User: How does the starting design sit on its target, an ESAT-6-like protein from Eubacteriales?

Target: MADLINVTPEKLKATASSFQQAGKDVKKTTSDMLQLVRGISSSIWSGEASSIYLGKFNGLDADIAKMCKMIEEESQHLTTIAQEYQLAEEQNKQVAATLKNNVIA

Starting binder: MSDEEEKEYKKVVKKLKKYEKKDKKSIGKMIKKLDESGVDDPITKRGLQYFAKPMEAFVKMISNPENPDNEEEFEELLDELKELLNQ

Predicted structure:
Amino acid sequence: MADLINVTPEKLKATASSFQQAGKDVKKTTSDMLQLVRGISSSIWSGEASSIYLGKFNGLDADIAKMCKMIEEESQHLTTIAQEYQLAEEQNKQVAATLKNNVIA
Amino acid sequence: MSDEEEKEYKKVVKKLKKYEKKDKKSIGKMIKKLDESGVDDPITKRGLQYFAKPMEAFVKMISNPENPDNEEEFEELLDELKELLNQ
Repeated sequence: MADLINVTPEKLKATASSFQQAGKDVKKTTSDMLQLVRGISSSIWSGEASSIYLGKFNGLDADIAKMCKMIEEESQHLTTIAQEYQLAEEQNKQVAATLKNNVIA
Repeated sequence: MSDEEEKEYKKVVKKLKKYEKKDKKSIGKMIKKLDESGVDDPITKRGLQYFAKPMEAFVKMISNPENPDNEEEFEELLDELKELLNQ
């Protein structure tokens, strides 16, 4: 929460939404890349390269899945922070309204 | 490799480079938005920065399959990613 100067709940929500959408775009594009590689390994890379690429592909596939999961988790984290900030701002409005009308309760 | 196989290989490599560029652009947007938010999340930023590296190296490796330096570079970046993800 450090460096939230000039951040509004609306800005943070927009950032969280943009982050989530970009994460979904990365997941889809990366999946399309892996599907493309999966579809060409036997016919185009016949011979010596095919088995090496399949091995590298399997390692890459697993780690990309973990990276996409990490991205999704951080998208949810940013969404949660935005919601918490909005709640705190609403509570501050309620406290301010109480101060205008009477002594702090 | 036949002429037809080489033509199809170059077409696939072109598509892969397009996808990799698209990922890099989306990752760049994510990093920019995180910076603009003021939220200090160095783990997410580091993960995003590392996401682009093994993908770029993978595309480079399959684009130039005869160069063993590309395979070695990919393996190194993949190992670094695994260490990051197991934090």

Model: The binder lays three helices against a largely helical, hydrophobic surface. Its first helix runs along the target from Ile44 to Thr15, its second covers target Val26, Leu60 and Met67, and its third follows target Lys56 to Met70, forming salt bridges with Lys56. All structures and effects described here are model predictions, untested by experiment.

User: With that design as the template, what do Glu8Leu, Phe51Ala and Met61Gln do?

Model: The modelled interface deteriorates. Leu8 still meets target Ile44, but Ala51 cannot reach target Val26, and Gln61 leaves target Tyr53 and only grazes Lys56. Lost hydrophobic contact is a plausible cause, though no single change can be blamed.

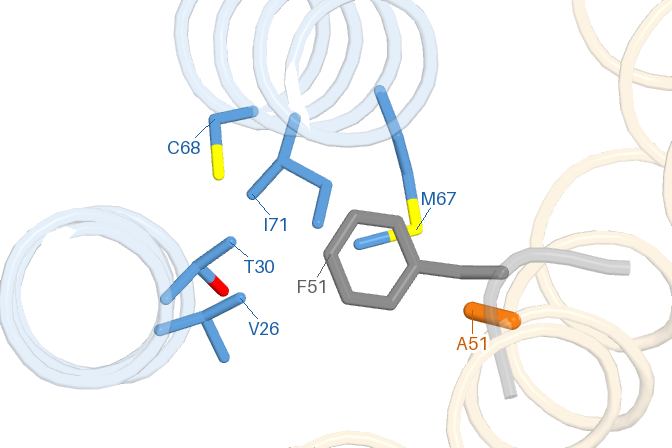
Phe51Ala near target Val26 and Met67, with the old side chain gray, the new one orange and target residues blue. The close-ups each come from a single predicted structure, whose polar contacts are dashed; the discussion ignores those that don't recur across predictions.

User: What about Ser37Asn, in the first helix?

Model: Predicted affinity is much lower. The serine only brushes the target around Leu12 and Thr15, whereas asparagine contacts Lys11 and hydrogen-bonds to Thr15. Binder Lys33 loses target Ser18, but the contacts hardly explain so large a drop.

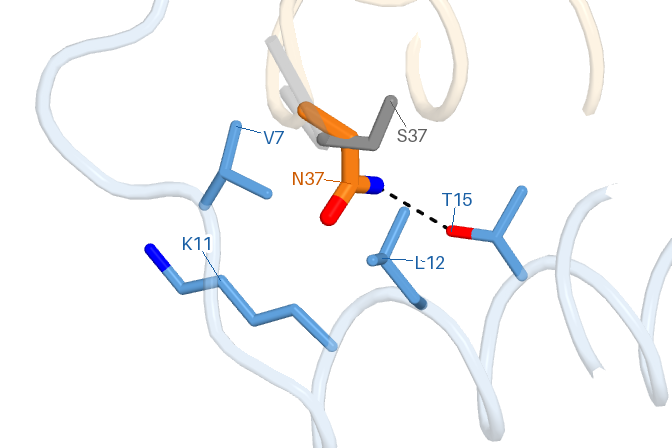
Ser37Asn beside target Lys11, Leu12 and Thr15.

User: And Leu16His, Phe58His and Ile62Tyr together?

Model: The predicted effect is strongly negative, and the mutant cannot be placed reliably on the target. The original residues cover target Met33, Leu36, Val37, Leu60, Trp45 and Tyr53, a greasy surface that probably accommodates more polar side chains poorly.

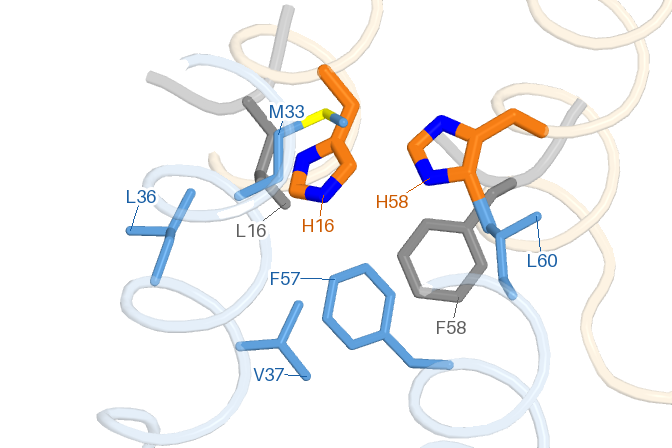
Leu16His and Phe58His with target Met33, Val37 and Leu60.

User: How does Tyr19Lys fare?

Model: Predicted affinity is essentially unchanged. Lysine keeps the tyrosine's contacts with target Thr29, Asp32 and Met33, loses Leu36 and forms a salt bridge with Asp32. The loss and gain may cancel, and the template keeps tyrosine.

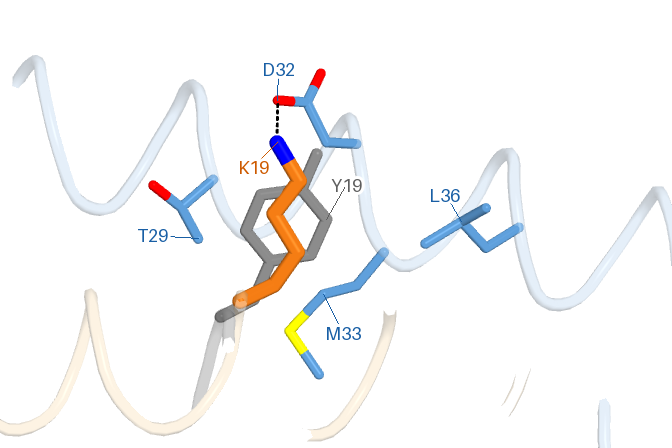
Tyr19Lys beside target Thr29, Asp32, Met33 and Leu36.

User: What happens with Phe51Leu, Phe58Met and Leu85Ala?

Model: The modelled interface deteriorates. Leu51 retains target Val26 and Met67, and Met58 reaches additional target residues, including Met33 and Phe57. Ala85, however, gives up target Asp63, Met67 and Met70, keeping only Lys66. That truncation may contribute, but it is not isolated.

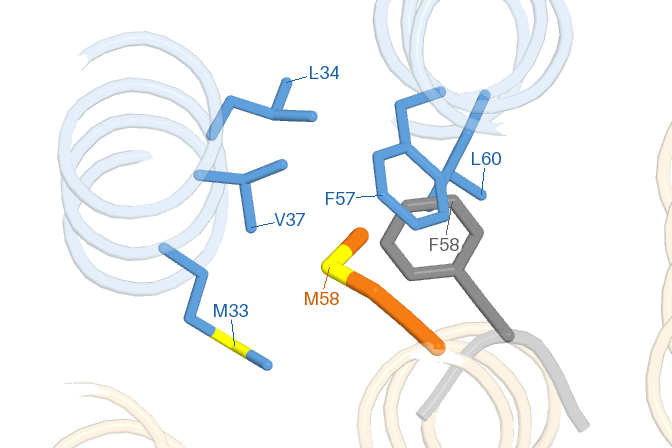
Phe58Met among target Met33, Val37, Phe57 and Leu60.

User: What about Gly47Gln and Ile62Lys, both in the second helix?

Model: This mutant has lower predicted affinity. Gln47 makes fuller contact with target Met70, and Lys62 still lies against target Trp45 and Tyr53. A charge may suit that aromatic patch less than isoleucine does, although either change could be responsible.

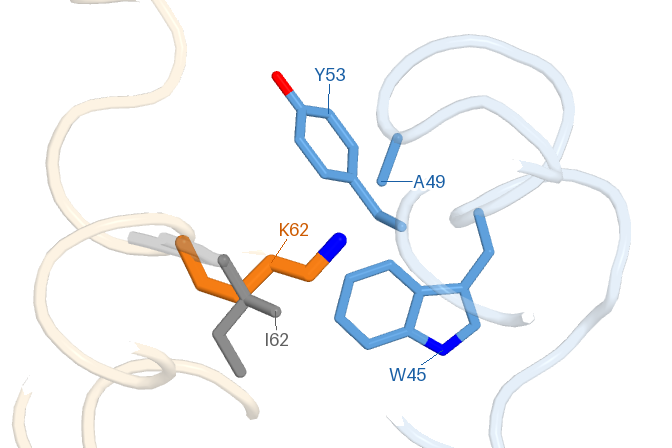
Ile62Lys beside target Trp45 and Tyr53.

User: And Lys32Arg with Lys33Leu?

Model: The modelled interface improves, and this mutant becomes the template. Binder position 32 has no lasting target contact with either residue. Leu33 keeps the lysine's contacts with target Thr15 and Ser18 and adds Phe19. Leucine against an aromatic ring is the likelier source of the gain, though the changes come together.

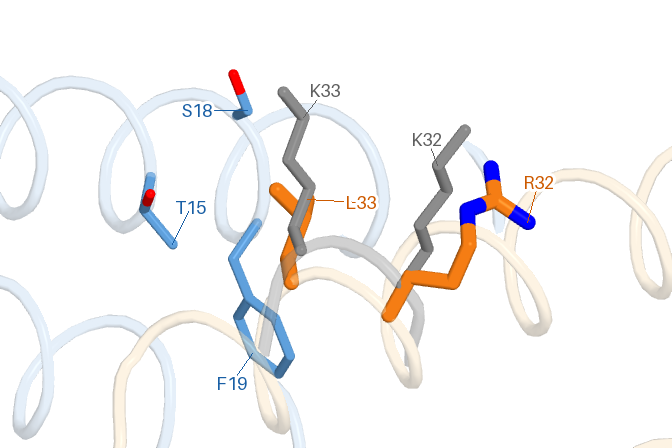
Lys33Leu and Lys32Arg with target Thr15, Ser18 and Phe19.

User: What do Tyr9Phe and Lys15Pro do to that template?

Model: The predicted effect is neutral, and neither is kept. Phe9 loses target Trp45 and only skims Ile44, while Pro15 still touches target Leu36. Proline usually strains a helix, so the contacts leave this tolerance unexplained.

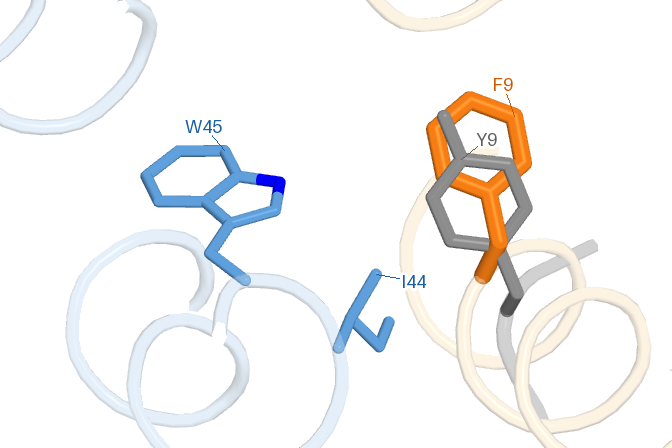
Tyr9Phe near target Ile44 and Trp45.

User: How about Tyr50Lys, Phe51Leu and Glu75Ser?

Model: Predicted affinity is higher, and all three enter the template. Binder position 50 stays clear of the target. Leu51 retains target Met67 but loses Val26 and Ile64, and Ser75 replaces a salt bridge to target Lys56 with a hydrogen bond. These contacts offer no obvious reason for the gain.

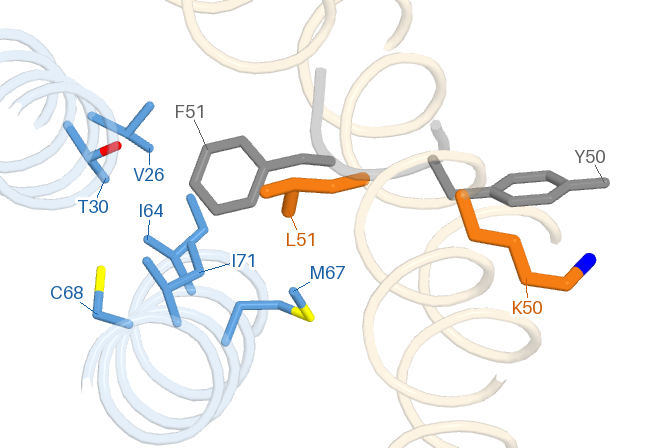
Phe51Leu and Tyr50Lys with target Val26, Ile64 and Met67.

User: What about Lys82Phe, in the third helix?

Model: The modelled interface is about as good as before, so lysine stays. Phenylalanine rests against target Asp63, which the lysine only grazed, but a nonpolar ring probably has little to gain beside a carboxylate.

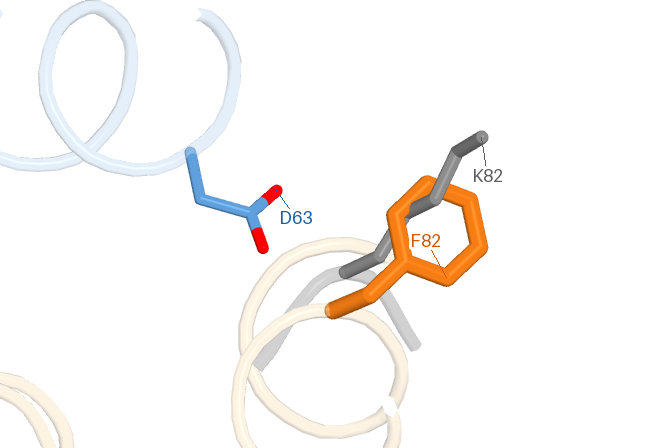
Lys82Phe beside target Asp63.

User: And Ser75Asp?

Model: The predicted effect is positive, and Asp75 joins the template. The serine's hydrogen bond to target Lys56 becomes a salt bridge, so charge pairing is a reasonable explanation. Binder Phe58 also gains contact with that lysine.

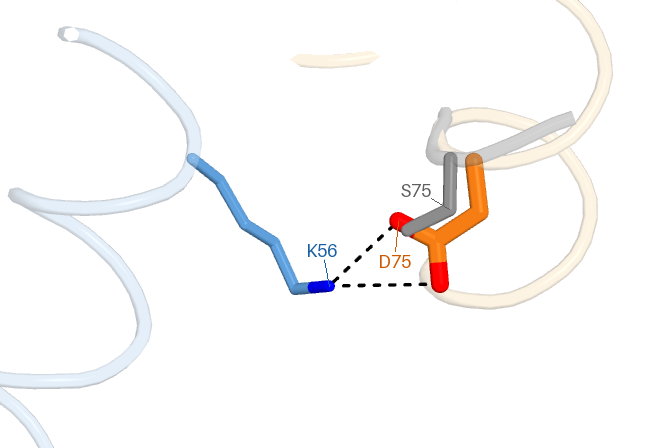
Ser75Asp beside target Lys56.

User: What follows from Gly47Arg, Ile62Val and Leu85Phe?

Model: Predicted affinity is lower. Arg47 reaches target Met67 and Met70, and Phe85 trades target Asp63 for Met67. The shorter Val62 keeps target Tyr53 but loses Trp45. That gap, or added bulk around the methionines, could account for the decline.

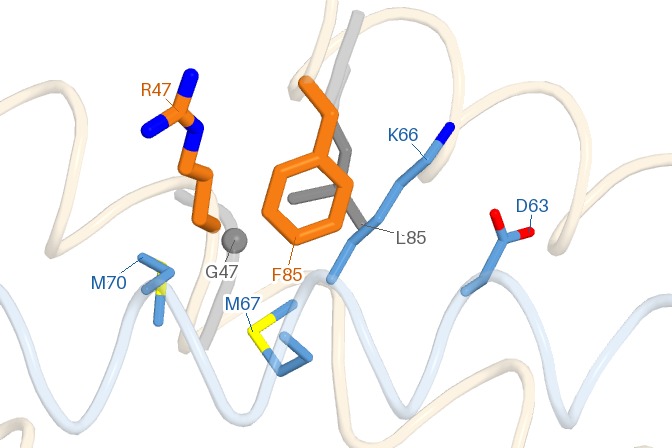
Leu85Phe and Gly47Arg near target Asp63, Met67 and Met70.

User: How does Ser26Ile compare?

Model: Its predicted effect is negligible, and serine stays. Isoleucine settles against target Ala22 and Val26, which serine only brushed. Meanwhile binder Met30 loses target Gly23 and binder Leu34 loses target Phe19, perhaps offsetting the gain.

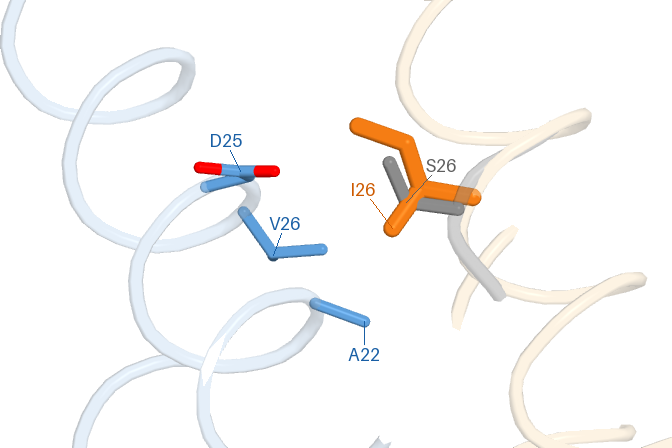
Ser26Ile near target Ala22, Asp25 and Val26.

User: What about Tyr19Trp, Glu36Met and Phe74His?

Model: The modelled interface deteriorates sharply. Trp19 touches the same target residues as tyrosine, and Met36, like the glutamate, hardly reaches target Val7. His74 keeps target Lys56 but loses Leu60, making the more polar ring a suspect, though not a proven cause.

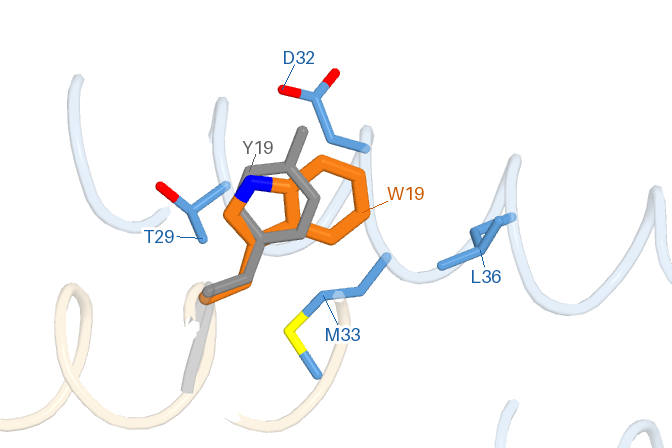
Tyr19Trp beside target Thr29, Asp32, Met33 and Leu36.

User: And Asp41Thr, in the loop after the first helix?

Model: Predicted affinity stays about level, so the change is not kept. Threonine removes a negative charge near target Glu74, and binder Thr44 gains a hydrogen bond to that glutamate. The original repulsion apparently costs little.

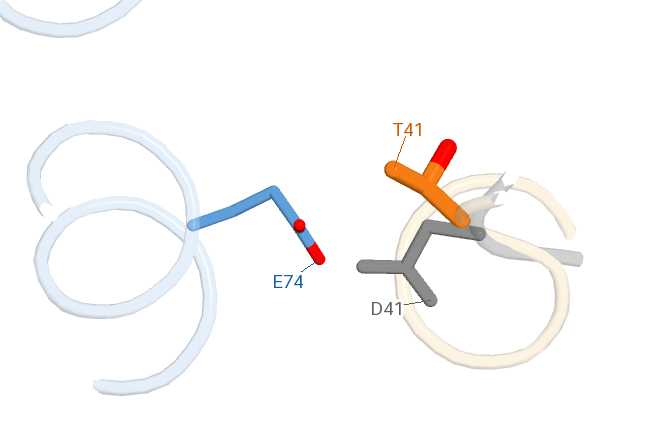
Asp41Thr beside target Glu74.

User: What do Ile43Ser, Pro54Phe and Asp75Tyr do?

Model: Their combined predicted effect is negative. Ser43 loses a faint contact with target Met70, while Phe54 adds target Ile64 to the proline's contact with Leu60. Tyr75 touches target Lys56 but cannot form the salt bridge, which plausibly contributes.

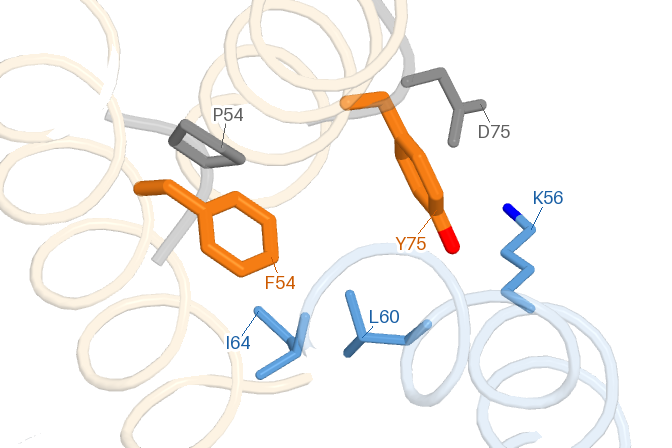
Pro54Phe and Asp75Tyr with target Lys56, Leu60 and Ile64.

User: What about Leu51Phe, restoring the starting residue?

Model: The modelled interface deteriorates. In this template leucine touches target Ile64 and Met67, and phenylalanine adds Val26. However, binder Asp23 loses target Val26 and binder Tyr9 loses target Ile40, so the ring may shift how the first helix sits. This single change suggests that leucine contributed to the earlier gain alongside Tyr50Lys and Glu75Ser.

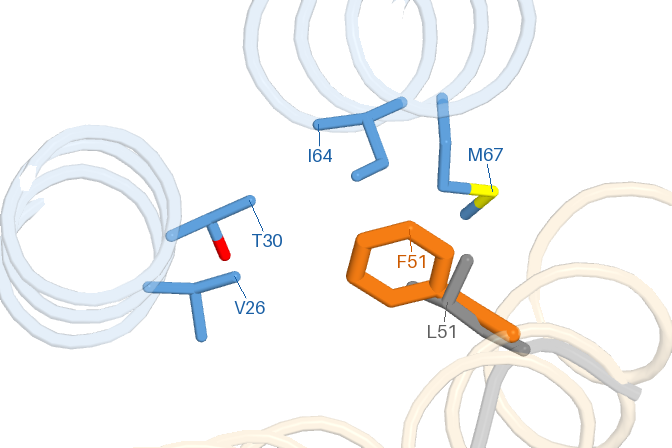
Leu51Phe among target Val26, Ile64 and Met67.

User: How does Ile43Tyr fare?

Model: Predicted affinity hardly moves, and isoleucine stays. Tyrosine makes fuller contact with target Met70, but that spot seems too peripheral to matter much.

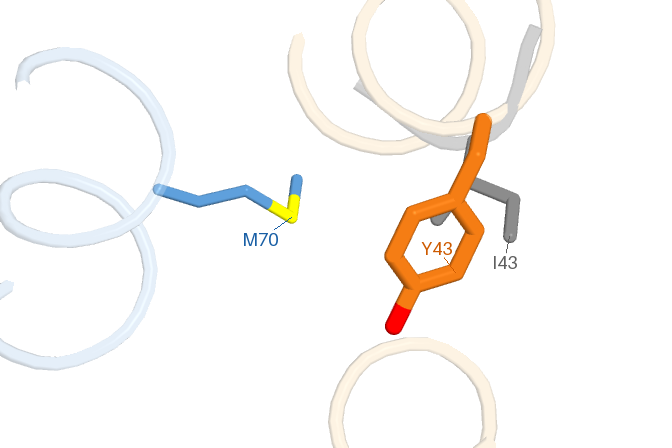
Ile43Tyr beside target Met70.

User: And Phe58Met, Phe74Lys and Lys82Arg?

Model: This mutant has far lower predicted affinity. Met58 keeps target Val37 and Phe57 and exchanges Lys56 for Met33. Lys74 loses target Lys56 and Leu60, and Arg82 loses target Asp63. As with histidine, replacing binder Phe74 accompanies a large decline, again alongside other changes.

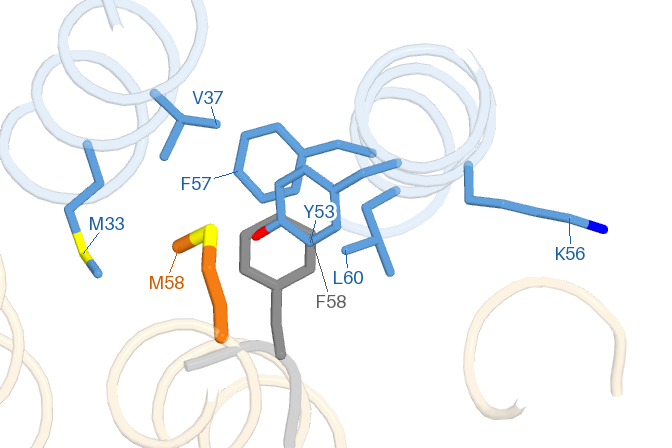
Phe58Met among target Met33, Val37, Lys56 and Phe57.

User: Which design comes out best overall?

Model: The template carrying Lys32Arg, Lys33Leu, Tyr50Lys, Phe51Leu and Glu75Asp, the last reached through serine. Its predicted affinity is far higher than the starting design's, and its interface is modelled with confidence.

Final binder: MSDEEEKEYKKVVKKLKKYEKKDKKSIGKMIRLLDESGVDDPITKRGLQKLAKPMEAFVKMISNPENPDNEEEFDELLDELKELLNQ

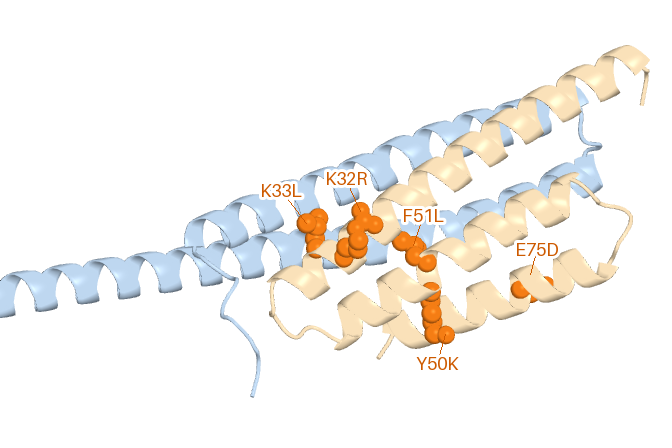
The whole final complex, with the target pale blue, the binder pale orange and side chains that differ from the start as orange spheres.

User: What does this target want from a binder?

Model: The predictions favor broad hydrophobic coverage with a well-placed negative charge. Binder Leu16 and Phe58 cover the area around target Val37, Ile62 meets target Trp45 and Tyr53, Phe74 meets target Leu60, and Leu85 meets target Met70. Keeping these is favored, although the evidence comes from combined changes.

The predictions also favor leucine at binder position 33 against target Phe19, leucine over phenylalanine at 51 near target Met67, and aspartate over serine at 75, which joins binder Glu71 in pairing with target Lys56.

They disfavor asparagine at binder position 37, and mutants that put polar residues at 16, 58, 62 or 74 or alanine at 51 or 85. Larger side chains at 26, 43 and 82 add contact without a predicted benefit, so more contact alone is not enough.